# Antibody substitutions at the helices and loop of a putative nuclease

The surface covered by this antibody Fv comprised two helical stretches and an adjoining loop of a putative nuclease, an SNase domain-containing protein. All structures and outcomes below were computer predictions, and none was measured in a laboratory.

Target sequence: MAKAKPKETYVRNAKVNGVVDGDTVDLQVDLGCDISINMRCRLDGINAPEKNTDAGKTSKAWVEKTLPVGTAVVVQTVQDKQEKYGRYLATVFLPNTAKSINDQLIEQGLAKPYHGEART

Starting antibody: VH: QVQLVQSGAEMKKPGASVKVSCKASGYTLTTNAFHWVRQAPGQGLEWMGWIPGNVDLPNYAQKFQDWVTMTRDTSINTAYMELRLRSDDTAVYYCARLVVLGSTYTLDDWGQGTLVTVSS VL: DIQMTQSPSFLSASVGDRVTITCRASQGIENELAWYQQKPGKAPKLLIYAADNLARGVPSRFGGSGSGTEFTLTISSLQPEDFATYYCQQSDTIPYTFGPGTKVEIK

Modelled complex:
Amino acid sequence: MAKAKPKETYVRNAKVNGVVDGDTVDLQVDLGCDISINMRCRLDGINAPEKNTDAGKTSKAWVEKTLPVGTAVVVQTVQDKQEKYGRYLATVFLPNTAKSINDQLIEQGLAKPYHGEART
Amino acid sequence: QVQLVQSGAEMKKPGASVKVSCKASGYTLTTNAFHWVRQAPGQGLEWMGWIPGNVDLPNYAQKFQDWVTMTRDTSINTAYMELRLRSDDTAVYYCARLVVLGSTYTLDDWGQGTLVTVSS
Amino acid sequence: DIQMTQSPSFLSASVGDRVTITCRASQGIENELAWYQQKPGKAPKLLIYAADNLARGVPSRFGGSGSGTEFTLTISSLQPEDFATYYCQQSDTIPYTFGPGTKVEIK
């Protein structure tokens, strides 16, 4: 059996700049060496309801309450690649919390699991 | 091992309120959303609304919007549904835990039900 | 809101019969359909999730099929303990909605 190889990871400290909707957040990401960038991040692996629906407003409100502006987070991106709309695919964690915001949204019924299907 | 145990039957008059409790065991209430469903005698199931387990953001079916309040007390692992009663609100009221099965949302664990009888 | 209908509303069948219950959604819900069994005085019990997956502990005589707008619950060999009312429920869109139920009685 081949030994599992370490995956390349892009795990960084960040602060919340804002919440766009239930699956999109703006983060100020610390890249080290006194470098920070502003990243618009899409929460990887989930699909929140459209923001202008009641369900989408509930999902956004949950994220705003959980990730207030200025909150310290840990973010893991997918190789720093932007998705189709220029957002970075990301998994977001509160400090000292093993379960990601992505997973919490699914478990709370605020976003559905997403398998890479096209969105319209 | 997951159990939802509800409070006992209530008899009330129109205009009174009832507060039904749903105590969770076998897991921490904050990990999942709760849904409330009722069933009038001899009738089908009617969805009333839901609340996330870890944030106070209830969402109600339009029929119940001005009549129901859904809350939780995480310190005692308990969800609540309070309803301002009208004469046609006689029913069994169920709490149910939302889970993800096969990438779909499903109400898997149900409380035993609470009969609320409204008589003038 | 997504309207759910079921047919038949009532059926009477003998032990060993194959029973089929149909559920229809007023718009596409993909595979986001569950089936519940409810016996008198009891809470609903999950039978089928995601249209065609048996819940834990559910006998293999139960089966689900369908997608989109039309779904079927099948009991391949009806048993005496299968007296119940069966409900479909969609979880595609809030508010979640249930079918009106199908009552199954043994002849």
């Amino acid at each position: 059996m081949a030994k599992a190889k370490p995956k390349e990871t892009y795990v960084r400290n960040a602060k919340v700049n804002g919440v766009v909707d239930g699956d999109t957040v703006d983060l100020q990401v610390d890249l080290g060496c006194d470098i920070s960038i502003n990243m618009r991040c899409r929460l990887d692996g989930i699909n929140a309801p459209e923001k202008n629906t009641d369900a989408g407003k509930t999902s956004k409100a949950w994220v705003e309450k959980t990730l207030p502006v200025g909150t310290a987070v840990v973010v893991q991106t997918v190789q720093d690649k932007q998705e189709k709309y220029g957002r970075y695919l990301a998994t977001v964690f509160l400090p000292n919390t093993a379960k990601s915001i992505n997973d919490q949204l699914i478990e709370q019924g605020l976003a559905k699991p997403y398998h890479g299907e096209a969105r319209t | 091992q997951v159990q939802l145990v509800q409070s006992g039957a209530e008899m009330k008059k129109p205009g009174a309120s009832v507060k039904v409790s749903c105590k969770a065991s076998g897991y921490t209430l904050t990990t999942n959303a709760f849904h409330w469903v009722r069933q009038a005698p001899g009738q089908g199931l009617e969805w009333m609304g839901w609340i996330p387990g870890n944030v106070d953001l209830p969402n109600y079916a339009q029929k119940f919007q001005d009549w129901v309040t859904m809350t939780r007390d995480t310190s005692i692992n308990t969800a609540y549904m309070e309803l301002r009663l009208r004469s046609d609100d006689t029913a069994v009221y169920y709490c149910a835990r939302l889970v993800v099965l096969g990438s779909t949302y499903t109400l898997d664990d149900w409380g035993q039900g609470t009969l609320v009888t409204v008589s003038s | 809101d997504i309207q759910m209908t079921q047919s038949p509303s009532f059926l009477s069948a003998s032990v060993g019969d194959r029973v089929t219950i149909t559920c229809r959604a007023s718009q596409g819900i993909e595979n986001e359909l569950a089936w519940y069994q409810q016996k008198p005085g009891k809470a609903p019990k999950l039978l089928i999730y995601a249209a065609d997956n048996l819940a834990r502990g559910v006998p293999s005589r139960f089966g689900g099929s369908g997608s989109g707008t039309e779904f079927t619950l099948t009991i391949s060999s009806l048993q005496p303990e299968d007296f119940a009312t069966y409900y479909c429920q969609q979880s595609d869109t809030i508010p979640y909605t249930f079918g009106p139920g199908t009552k199954v009685e043994i002849k």

Residues were numbered sequentially along each chain, not by an antibody scheme. The target's helices presented D54 to K65 and Q104 to Q108, and its loop continued from G109 to P113. Each mutant was compared with the parent, meaning the best design up to that point.

## CDR-H2 and the helical face

Heavy-chain V55I+N59Y+S103R was disfavored by the calculation. Isoleucine kept valine's packing against target W62 and K65, and arginine gained a hydrogen bond to target H115. Tyrosine, however, exchanged asparagine's hydrogen bond to target T58 for packing on D54, possibly a poor trade.

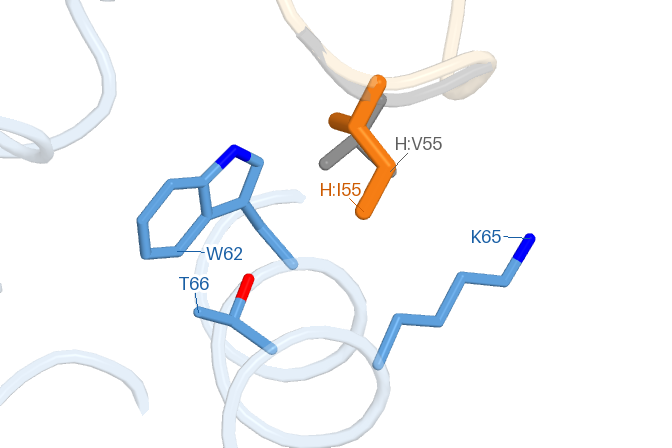
Heavy-chain V55I beside target W62, K65 and T66, with the old side chain gray, the new one orange and target residues blue. Only one of the repeated predictions is pictured each time, with dashes for its possible hydrogen bonds; the discussion ignores those that don't recur across predictions.

The calculation strongly disfavored heavy-chain A33S+P52S+L57R with light-chain D92N. In the parent, the three heavy-chain residues had rested against target Q108, W62 and A61, and the aspartate had formed a salt bridge with target K112. The mutant could not be placed reliably, so lost nonpolar packing and charge pairing were only plausible causes.

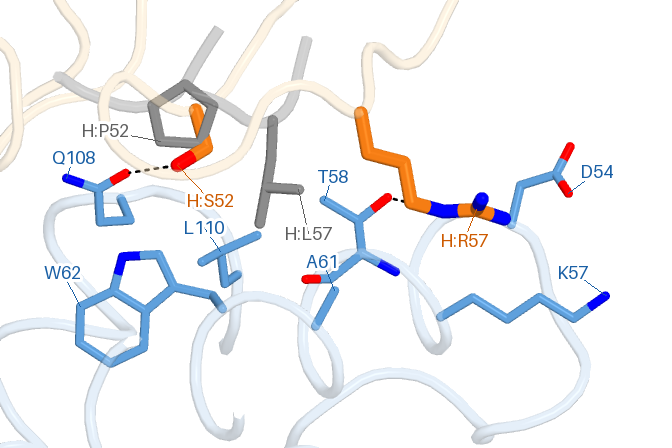
Heavy-chain L57R and P52S, shown with target residues including A61 and W62.

Heavy-chain V55S+S103T with light-chain E32S made little difference. Serine 55 only grazed target W62 and K65, threonine 103 stayed peripheral, and the glutamate's salt bridge to target K112 vanished. Those contacts seemed dispensable here, and the parent was retained.

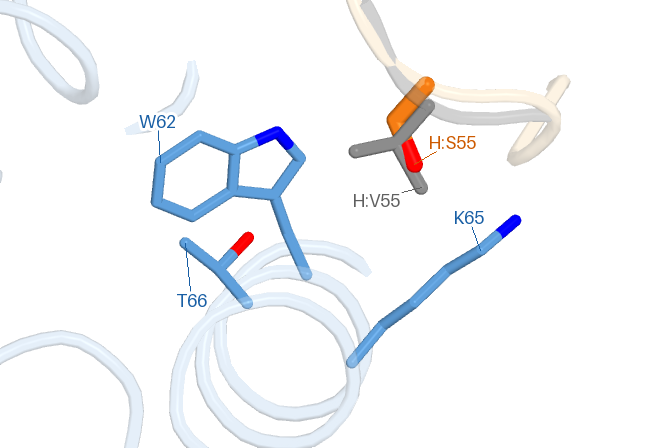
Heavy-chain V55S beside target W62, K65 and T66.

## CDR-H3 and the target loop

Heavy-chain V100L was favored by the calculation and became the parent. Valine had scarcely reached target I106, whereas leucine, longer by one carbon, packed against target P113. The added nonpolar contact probably explained the gain.

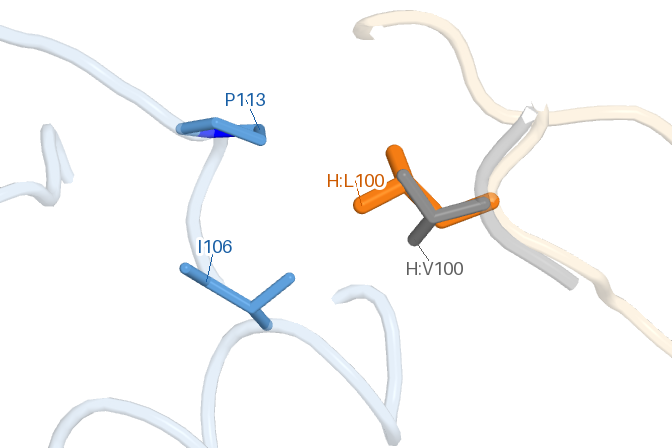
Heavy-chain V100L with target I106 and P113.

The calculation was indifferent to heavy-chain Y105N, which was not kept. Tyrosine had hydrogen-bonded to the backbone of target I106 and A111 and lain against both, as well as G109 and K112. Asparagine preserved only the I106 bond, and heavy-chain L100 lost its packing on target P113. The contacts did not explain why this cost so little.

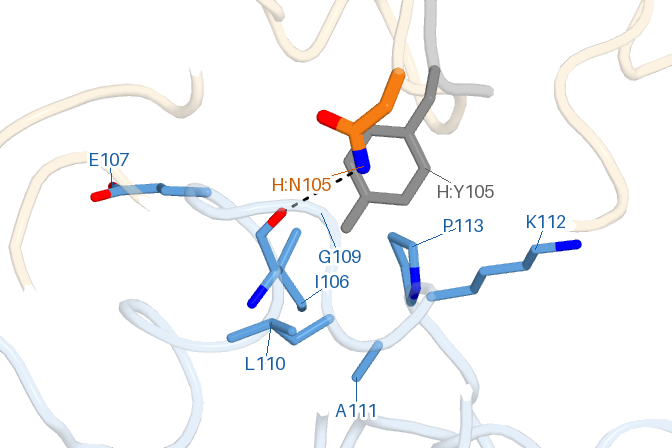
Heavy-chain Y105N with target I106, E107 and the loop from G109 to P113.

Heavy-chain L98P+L100A+S103D was heavily disfavored, yielding no dependable complex. The original residues at 98 and 103 had only brushed the target. Alanine presumably fell short of target P113, and proline may have distorted the base of CDR-H3, but these effects could not be separated.

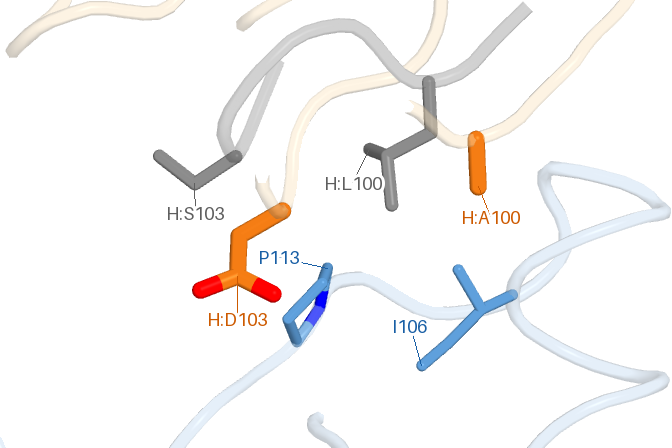
Heavy-chain L100A and S103D with target I106 and P113.

## The surface around target L110

The calculation disfavored heavy-chain T30S+W50V+L98Q. Serine retained the backbone hydrogen bond to target Q108 and glutamine remained marginal, but the small valine lost tryptophan's contact with target L110. Although new contacts formed elsewhere, heavy-chain N54 lost its hydrogen bond to target Q104, and light-chain D92 its salt bridge.

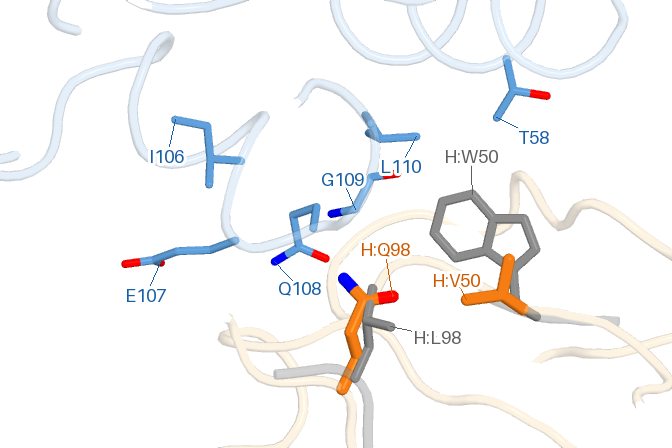
Heavy-chain L98Q and W50V with target residues including Q108, G109 and L110.

Heavy-chain W50F+V55P+Y105H was favored, and all three substitutions were carried forward. Phenylalanine packed on target T58 as well as L110, while proline maintained contact with target W62 and K65. Histidine kept the bond to target I106's backbone and the packing on G109. Light-chain I94 also settled against target A55 and T58, though heavy-chain N54 lost some contacts. No single substitution could be credited.

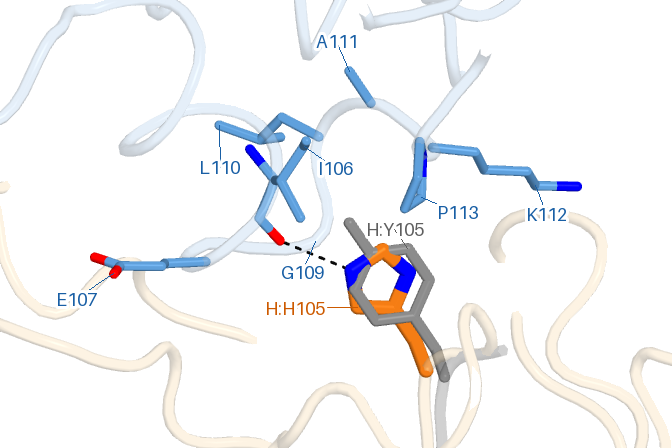
Heavy-chain Y105H with target residues including I106, G109 and K112.

Heavy-chain T31S+F50W with light-chain I94Y was strongly disfavored by the calculation. Position 31 touched the target only lightly before and after. Tryptophan stayed on target L110, while tyrosine stayed on target A55 and hydrogen-bonded to the G109 backbone. Both gave up packing on target T58, but these modest changes did not account for so large a drop.

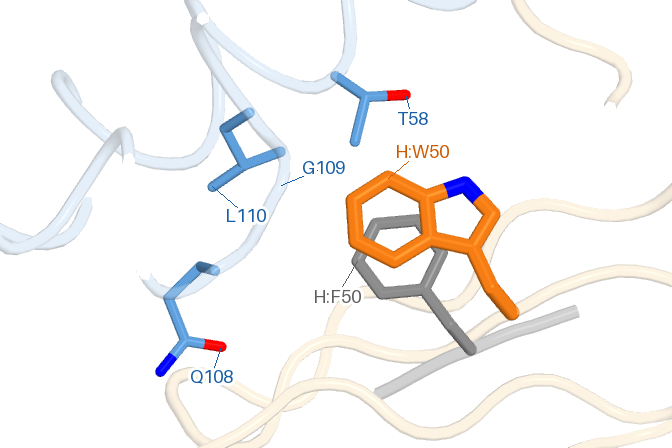
Heavy-chain F50W with target T58, Q108, G109 and L110.

The calculation favored heavy-chain F50W+P55A with light-chain T93D+I94Y, making this mutant the parent. Tryptophan now covered target G109 and L110, and tyrosine again contacted A55 and the G109 backbone. Alanine just brushed target W62, and aspartate had no lasting contact. Heavy-chain N54 regained its earlier hydrogen bond to target W62 and packed on W62 and Q108, while heavy-chain P52 and D56 lost contacts.

Because the previous mutant shared F50W and I94Y, the opposite outcomes pointed to the accompanying substitutions. Removing the rigid proline may have let CDR-H2 accommodate tryptophan.

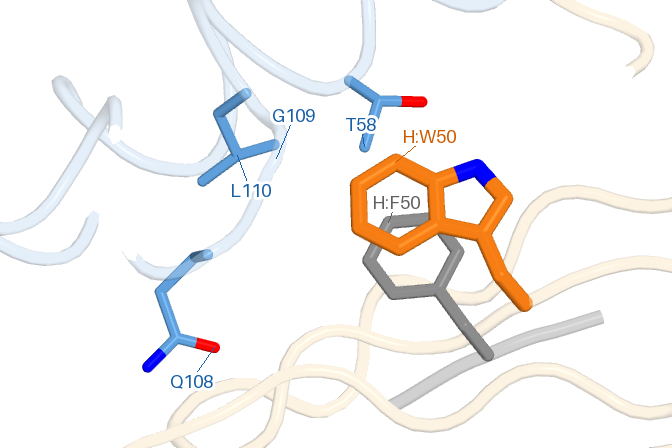
Heavy-chain F50W beside target T58 and Q108 to L110.

## Target Q108, K112 and the rim

Heavy-chain S103G left the outcome essentially unchanged and was not adopted. Serine and glycine both merely skimmed target P113, suggesting that the hydroxyl contributed little.

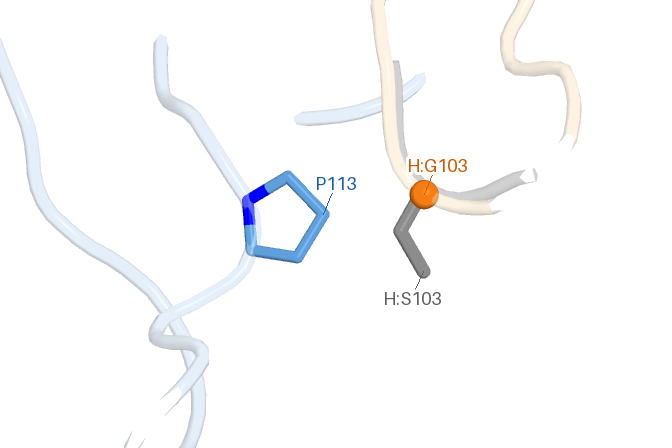
Heavy-chain S103G beside target P113.

Heavy-chain G53R+S103G with light-chain S91G was disfavored. Arginine added a salt bridge to target E107 and contacts with W62 and Q108, while neither new glycine engaged the target much. The antibody shifted, however, and heavy-chain T30 and T31 lost their backbone hydrogen bonds to target Q108. Making room for arginine may have cost more than its contacts returned.

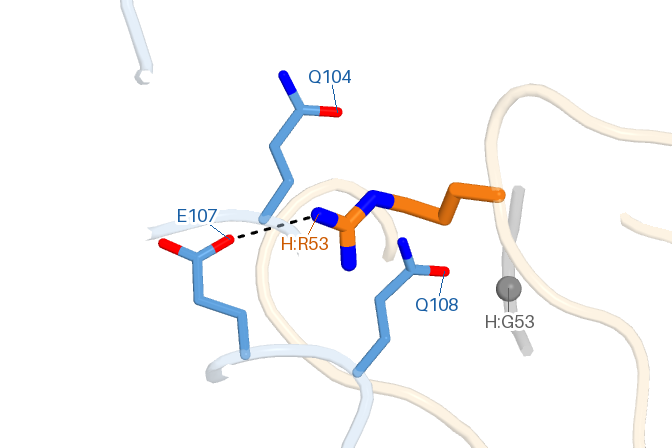
Heavy-chain G53R with target Q104, E107 and Q108.

Neither favored nor disfavored, heavy-chain T31S+F34I with light-chain E32N left the parent in place. Serine preserved the backbone bond to target Q108, and position 34 stayed out of contact, though heavy-chain A33 lost its packing. Asparagine gave up the salt bridge to target K112, again suggesting that this glutamate was optional.

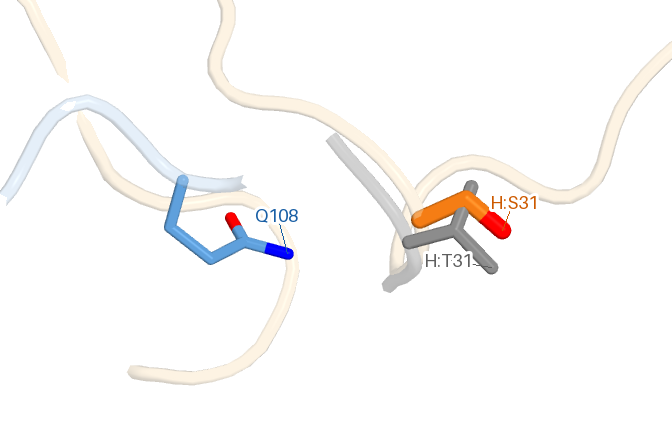
Heavy-chain T31S beside target Q108.

The calculation sharply disfavored heavy-chain D56P+L98A with light-chain D92T and found no trustworthy arrangement for it. Both heavy-chain positions had been marginal contacts, whereas D92 had held target K112 through a salt bridge and a backbone hydrogen bond. Losing that charge, altering loop shape, or both could have been responsible.

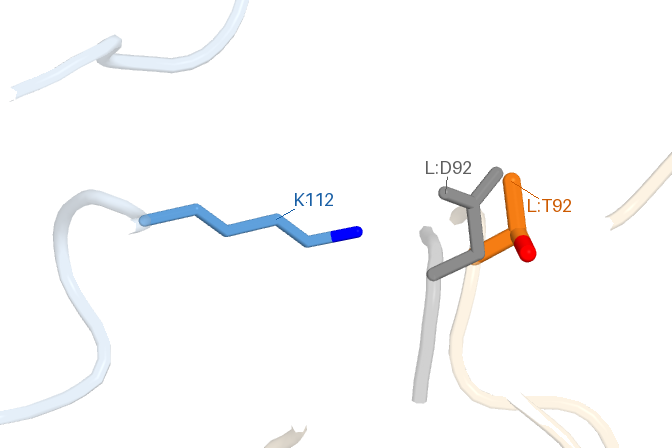
Light-chain D92T with target K112.

Heavy-chain L100V+H105Y with light-chain S91T was disfavored by the calculation. Tyrosine recovered its broad contacts with the target loop, but valine surrendered leucine's packing on target I106 and P113, and threonine lost serine's faint touch on target K112. This agreed with the earlier preference for leucine at 100.

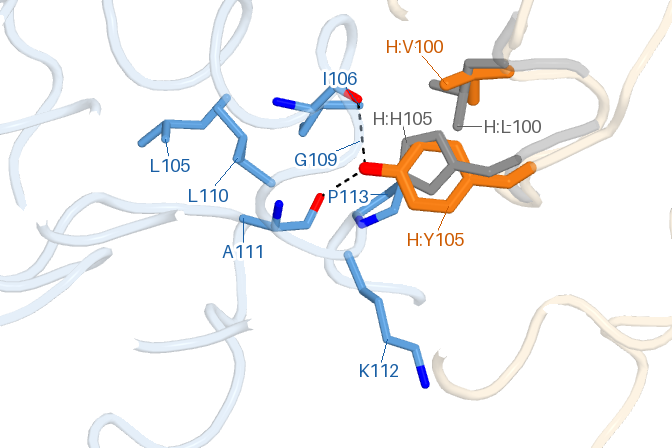
Heavy-chain H105Y and L100V with target residues including I106, A111 and P113.

Heavy-chain N32G+N59F+L98V+S103P was disfavored by a wide margin, and its placement was uncertain. Of the replaced residues, only N59 had made substantial contacts, hydrogen-bonding to target T58 and the D54 backbone. A phenylalanine ring could not supply those bonds, and the other substitutions may have reshaped their loops.

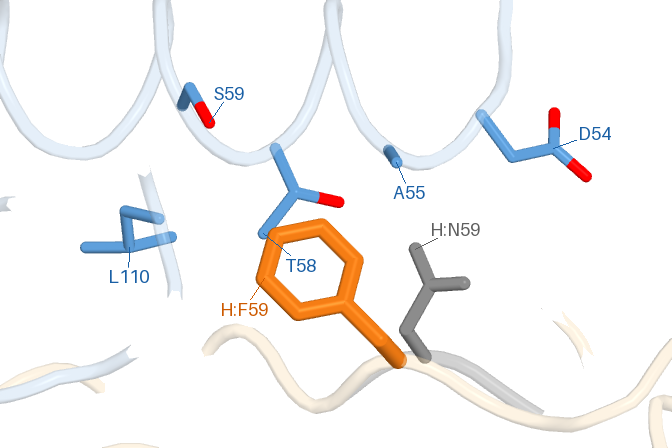
Heavy-chain N59F, laid onto the parent's pose, with target residues including D54 and T58.

## The interface as a whole

The best design carried heavy-chain V55A+V100L+Y105H and light-chain T93D+I94Y. The calculation strongly favored it over the starting antibody and predicted its interface with confidence.

Final antibody: VH: QVQLVQSGAEMKKPGASVKVSCKASGYTLTTNAFHWVRQAPGQGLEWMGWIPGNADLPNYAQKFQDWVTMTRDTSINTAYMELRLRSDDTAVYYCARLVLLGSTHTLDDWGQGTLVTVSS VL: DIQMTQSPSFLSASVGDRVTITCRASQGIENELAWYQQKPGKAPKLLIYAADNLARGVPSRFGGSGSGTEFTLTISSLQPEDFATYYCQQSDDYPYTFGPGTKVEIK

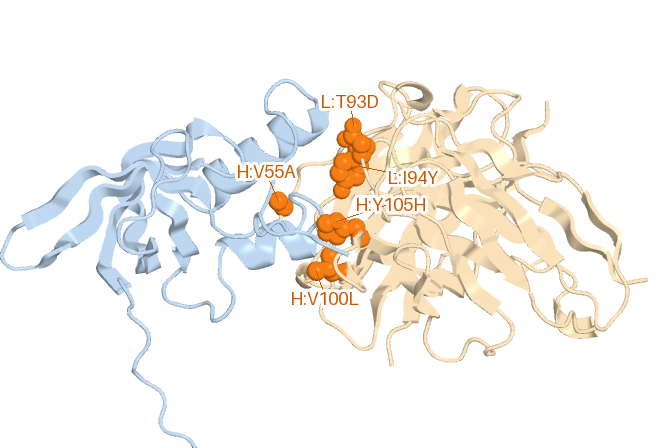
The whole final complex, with the target pale blue, the antibody pale orange and side chains that differ from the start as orange spheres.

On the heavy chain, the predictions favored leucine at 100 to reach target I106 and P113, the only gain traced to a single substitution. They also favored an aromatic residue at 50 over target L110 and asparagine at 59 beside target T58. Heavy-chain 105 accepted several side chains, each hydrogen-bonding to the backbone of target I106. Favored designs kept heavy-chain N54 and L57 against target W62, and the best surrounded target Q108 with backbone bonds from heavy-chain T30, T31 and G53.

On the light chain, the predictions favored aspartate at 92 opposite target K112, while tyrosine at 94 depended on context. Light-chain 32 and heavy-chain 55 and 103 tolerated some change.

The changes to avoid, all inferred from combined substitutions, were arginine at heavy-chain 53, small side chains at 50 or 100, aromatics at 59, and loss of the charge at light-chain 92. Every mutant replacing heavy-chain L98 was also disfavored, so even that lightly contacting residue appeared worth keeping.